# Mutational analysis of a minibinder against a Flavobacterium alpha/beta hydrolase

The target was an alpha/beta hydrolase from Flavobacterium.

Target sequence: MKKLFLFLLLSFSITMFSQKVKDSVLSRKMDKYRDLSVSVPASYSKDSKKTYPLIVLLDGDYLFDAFEGAIKYGNYWDDLPEVIIVGLHQNEDDERFEDCTMDATTGLPEGKGEKFFEFIGGELLPYIQSKYRVGNFKAIAGHDITAGYINLFLYKDIP

Starting binder sequence: RRIIRISVSDSDDDYYTVTIRVIDPDSDDDDDDEVIEIPVSKKDVFLPPFLSPGFSIVIWNDDD

Predicted structure:
Amino acid sequence: MKKLFLFLLLSFSITMFSQKVKDSVLSRKMDKYRDLSVSVPASYSKDSKKTYPLIVLLDGDYLFDAFEGAIKYGNYWDDLPEVIIVGLHQNEDDERFEDCTMDATTGLPEGKGEKFFEFIGGELLPYIQSKYRVGNFKAIAGHDITAGYINLFLYKDIP
Amino acid sequence: RRIIRISVSDSDDDYYTVTIRVIDPDSDDDDDDEVIEIPVSKKDVFLPPFLSPGFSIVIWNDDD
């Protein structure tokens, strides 16, 4: 009895501490649903008029908790701005590598990598902006292969 | 609008290098980019996703 009650208390505490919003968006460009994790800052519910910078995190399934923790730590010390974080999941069937397909000669997106760029700019960002109070500043973050991929957002003329 | 790229590289045994590149996408001249390199002590790494080698973030403003 006491051990079962203790386990229930620990489970409840862990669940409350690890809460994050999960969402999914249909991509017509990629012909599938894309899963998201979403974190809003502490003041989001307290100030209904404030907008926030948006960070889209690629590899946003396994990196999400660490990234969110780092941002919230910086918020605690007033070292970092409060932001909305959207983690885009890329863990199904080598999805990470397919999304980031690029022509090795030109360094431009190709095949599924081109569709992924169009998904982010034309489908994902508008979806998030319609659902959350996103301000004018936006960011995309990545690591290793996805860090190389996000260089495409430096180019103004990429369709 | 301005585009900012921040990336982290492993520069030596004691430091990571954080590179900040400010890009004017309306400029045809690559020499217009401002680049700032900041050494960060490996002893001060409390934000691993931000300061780990291989991490990059691209930041922009849609409304300018």

All structures were predicted, and effects on binding were computed from them rather than measured.

## R2K, I23V and S41K

The combination of R2K, I23V and S41K was predicted to be neutral relative to the starting design, which remained the reference. Binder positions 2 and 41 had no stable target contact before or after mutation. In the second strand, the smaller V23 still packed against target L154, so the existing hydrophobic contact was preserved.

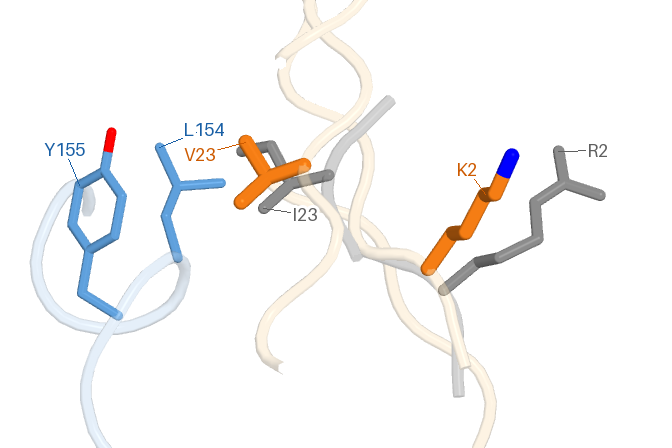
I23V and R2K with target L154 and Y155, showing old side chains in gray, new ones in orange and target residues in blue. Here and below, any dashes link polar atoms that lie close in one sampled model; the discussion ignores those that don't recur across predictions.

## R5P and Y16R

Together, R5P and Y16R were predicted to be deleterious and were discarded. In the reference, R5 in the binder's first strand hydrogen-bonded to target N151 and lay against L154, while binder Y16 made no consistent contact. The mutant could not be placed reliably on the target. Proline cannot donate that hydrogen bond and may also have distorted the strand, although Y16R could have contributed.

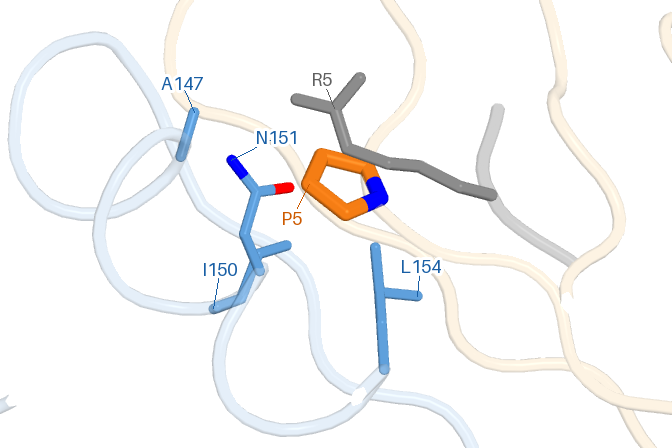
R5P superimposed on the reference pose, with target A147, I150, N151 and L154.

## I3R and V58I

The design carrying I3R and V58I was predicted to be beneficial and became the reference. In the first strand, I3 had touched only target L154. R3 kept that contact, reached target I158 and hydrogen-bonded to the backbone of F153 and K156, a role suited to arginine's long aliphatic stem and polar tip.

In the fourth strand, I58 retained the backbone pairing with target I140 and extended its packing from I150 and L154 to N151 and F153. Binder W60 also gained contact with target F153. Either mutation, or both, could have produced the gain.

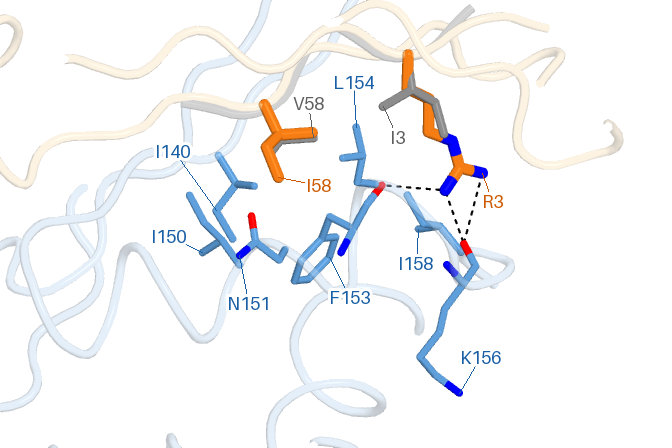
V58I and I3R with target I140, I150, N151, F153, L154, K156 and I158.

## I23L

I23L was predicted to be neutral and was not retained. Like isoleucine, leucine rested against target L154 and Y155, suggesting that this patch accepted either branching pattern.

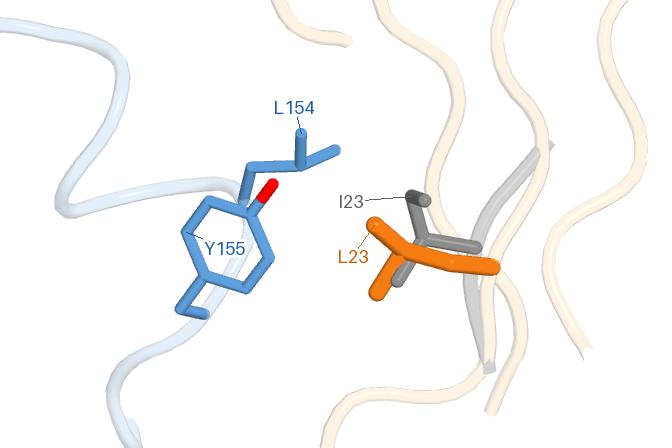
I23L with target L154 and Y155.

## R3W, R5D and W60F

Combining R3W, R5D and W60F was predicted to be strongly deleterious, and the reference was kept. No reliable binding mode emerged, so any explanation rests on the original contacts. The design lost the arginines that had donated hydrogen bonds to target N151, F153 and K156. It also had a smaller ring at binder position 60, where tryptophan had covered target K138, A139, I140, F153 and I158.

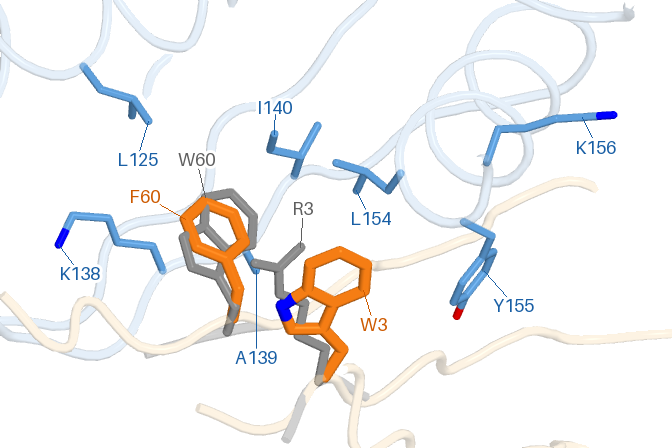
W60F and R3W with target L125, K138, A139, I140, L154, Y155 and K156.

## R3I, I58V and N61D

R3I, I58V and N61D were jointly predicted to be deleterious and were rejected. I3 touched only target L154, lacking a side chain able to bond to the target backbone. V58 lost target N151, and D61, in the fourth strand, kept target F137 but lost N136. The result was consistent with a benefit from R3 and I58, though N61D may have shared in the cost.

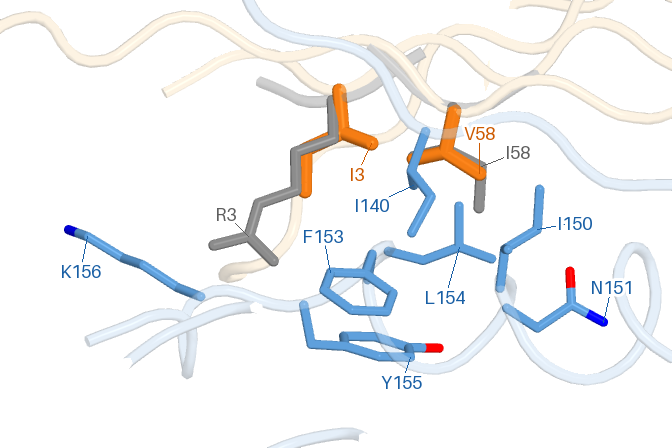
I58V and R3I with target I140, I150, N151 and F153 to K156.

## I23V

On its own, I23V was predicted to be beneficial, and it was carried forward. V23 maintained the packing against target L154 and Y155, while binder loop residue D33 gained a hydrogen bond to Y155. The shorter side chain may have allowed this approach. The same mutation had been part of a neutral design earlier, so its effect apparently depended on the surrounding sequence.

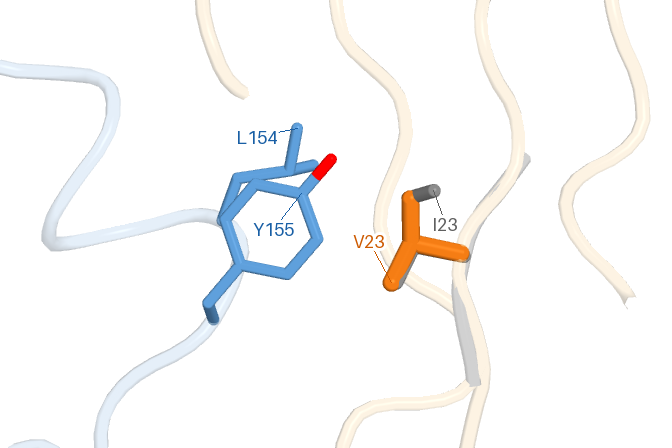
I23V with target L154 and Y155.

## R5K and V45A

The pair R5K and V45A was predicted to be neutral, leaving the reference unchanged. Lysine, another long, positively charged donor, reproduced the hydrogen bond to target N151 and the packing against L154. Binder loop position 45 formed no persistent contact as either residue.

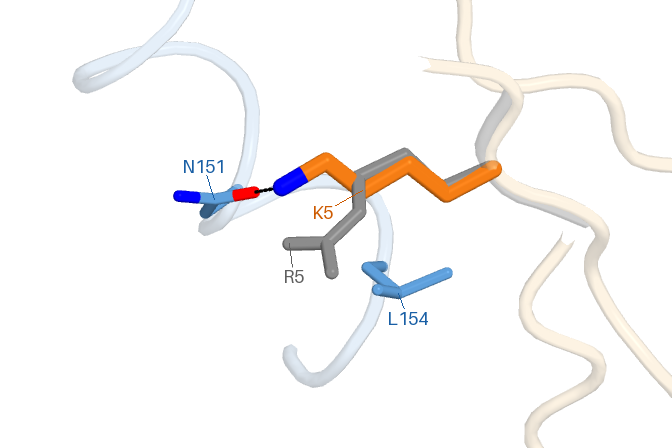
R5K with target N151 and L154.

## R3D and I57R

R3D with I57R was predicted to be strongly deleterious, and neither was kept. The binder's placement became uncertain. Aspartate could not replace R3 as a donor to the target backbone. In the fourth strand, I57 had lain against target I55, A139 and A141, a nonpolar surface probably ill-suited to a large, charged arginine.

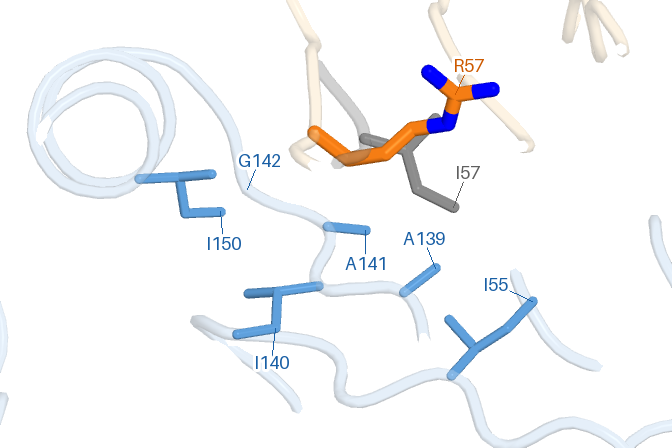
I57R with target I55, A139 to G142 and I150.

## F55K, W60I and D63S

A design with F55K, W60I and D63S was predicted to be strongly deleterious and was dropped. In the fourth strand, K55 exchanged hydrophobic packing against target F67 and A141 for contact with H143, including a hydrogen bond. I60 preserved the backbone pairing with target K138 but no longer reached A139 or F153. Binder D63 had only grazed target N136, so lost packing at positions 55 and 60 was the likelier cause.

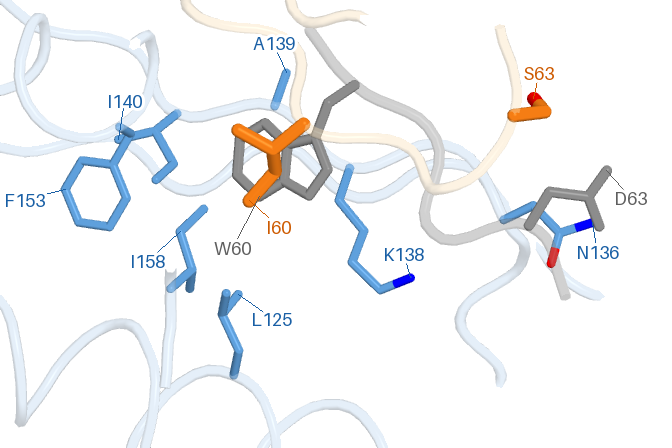
W60I and D63S with target L125, N136, K138, A139, I140, F153 and I158.

## N61Y

The single mutation N61Y was predicted to be neutral and was not adopted here. Tyrosine lay against target N136 and F137, as asparagine had. Binder I59 gained contact with target F137, and binder D62 and D64 added contacts with target N136, but these brought no clear predicted advantage.

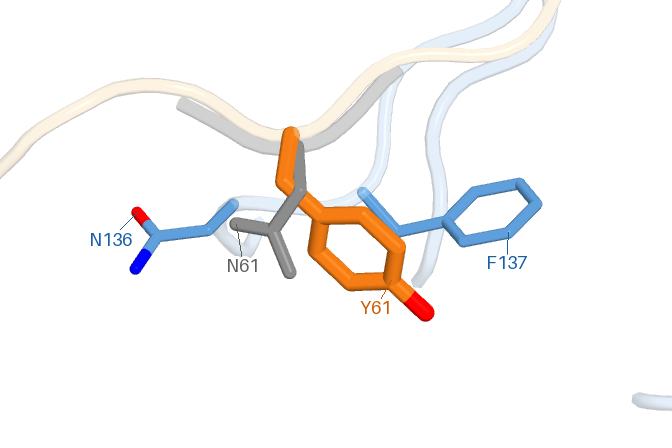
N61Y with target N136 and F137.

## R3L and G54K

Introducing R3L and G54K was predicted to be strongly deleterious, so the reference stood. The complex could not be modelled with confidence. Leucine lacked the hydrogen-bond donors of R3. G54 had paired with the backbone of target D144 at the start of the binder's fourth strand, where a lysine may have crowded the interface or restricted the backbone.

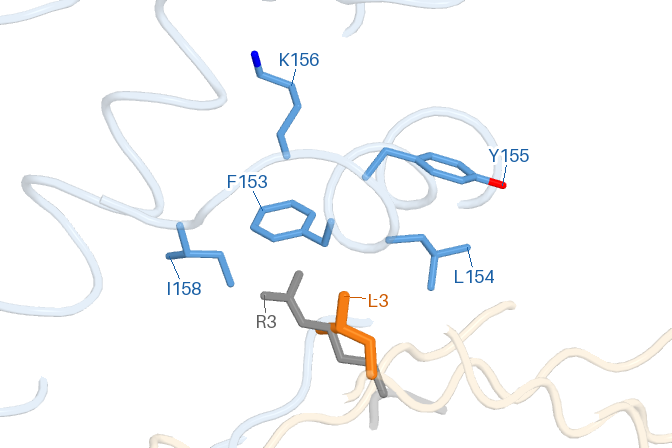
R3L with target F153 to K156 and I158.

## F46Q, F55M and N61Y

F46Q, F55M and N61Y were together predicted to be beneficial, and all three entered the reference. M55 kept target F67 and shifted from A141 to G142 and H143. Binder F50 gained target I71, while binder I57 lost its packing against target I55, A139 and A141. Flexible, nonpolar methionine may have let this region settle differently while retaining the F67 contact that lysine had lost.

Y61 kept the same partners and had been neutral alone. Binder loop position 46 made no stable contact before or after, but an indirect effect remained possible, so the gain could not be assigned to F55M.

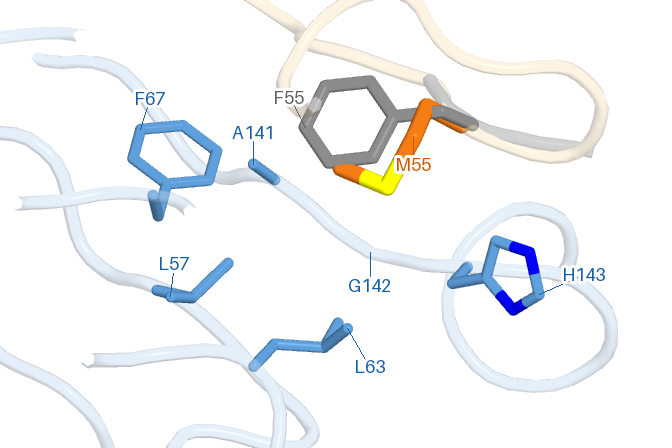
F55M with target L57, L63, F67, A141, G142 and H143.

## R3Y, R5H and R21V

The set R3Y, R5H and R21V was predicted to be deleterious and was not retained. Y3 hydrogen-bonded to target D157 and the I158 backbone instead of the F153 and K156 backbone. H5 preserved the contacts with target N151 and L154. Binder position 21, in the second strand, lost its marginal contact with target L154 and Y155, and binder V23 and D33 both disengaged from Y155. The new contacts apparently did not offset these losses.

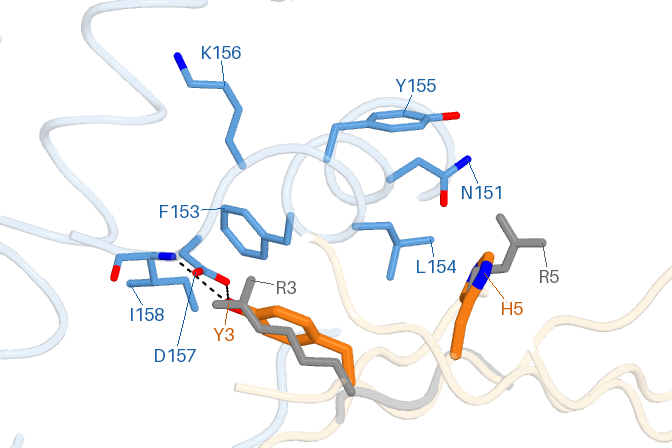
R3Y and R5H with target N151 and F153 to I158.

## R3V, M55F and I58V

In combination, R3V, M55F and I58V were predicted to be strongly deleterious and were rejected. V3 retained only target L154, and V58 no longer touched target N151. F55 regained target A141 and binder I57 recovered some packing, but binder P49 lost target A66 and A70, and binder F50 lost target I71. Simultaneous losses in separate parts of the interface may explain the size of the effect.

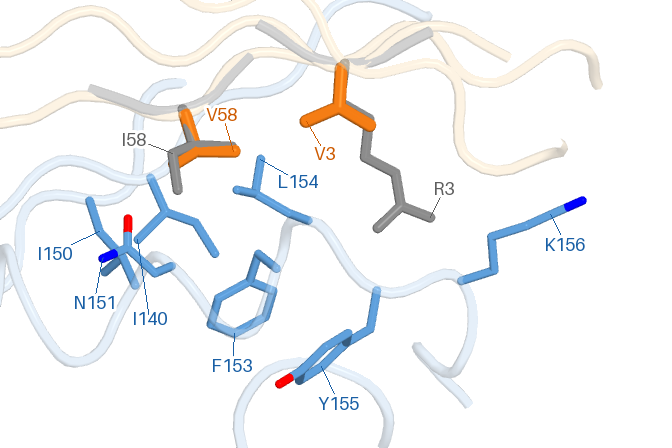
I58V and R3V with target I140, I150, N151 and F153 to K156.

## R5K and D32N

R5K with D32N was predicted to be neutral, and the reference was unchanged. K5 again bonded to target N151 and packed against L154. Binder loop position 32 had no consistent target contact, with or without its charge.

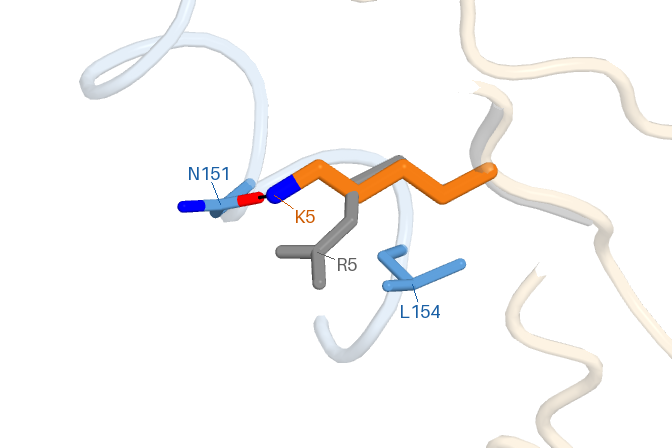
R5K with target N151 and L154.

## Final design and interface requirements

The best design carried I3R, I23V, F46Q, F55M, V58I and N61Y. Together these were predicted to be strongly beneficial relative to the start, and the interface was modelled with confidence.

Final binder sequence: RRRIRISVSDSDDDYYTVTIRVVDPDSDDDDDDEVIEIPVSKKDVQLPPFLSPGMSIIIWYDDD

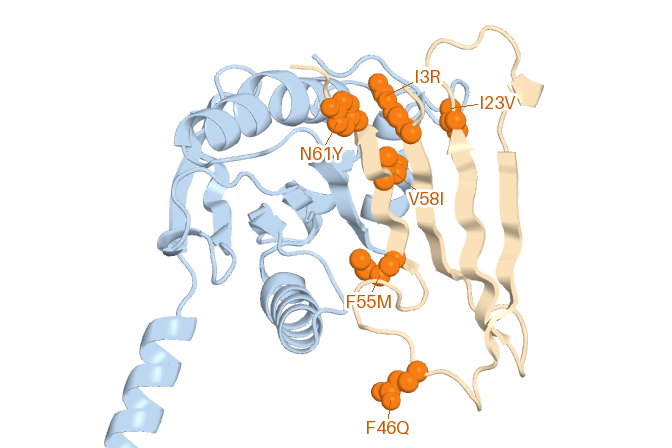
The final complex, with the target in pale blue, the binder in pale orange and side chains that differ from the start as orange spheres.

The predictions favored a binder whose fourth strand paired with the target backbone, joining binder G54, S56, I58, W60 and D62 to target D144, G142, I140, K138 and N136, respectively. Along this strand, the preferred designs had isoleucine at 58 against the target's I150 to L154 helix, tryptophan at 60, and a nonpolar residue, ultimately methionine, at 55 against target F67. Binder D62 added a salt bridge to target K138, and binder P49 and F50 covered the target's A66 to I71 helix.

Around target L154, the predictions favored arginine at binder position 3 to bond to the target backbone, a long donor such as arginine or lysine at 5 for target N151, and a small aliphatic residue, preferably valine, at 23. Position 61 accepted asparagine or tyrosine.

The predictions disfavored designs that replaced binder R3, shrank I58 or W60, put proline or aspartate at 5, or placed a positive charge at 54, 55 or 57. Each of these changes was tested only alongside others, so their individual costs remained uncertain.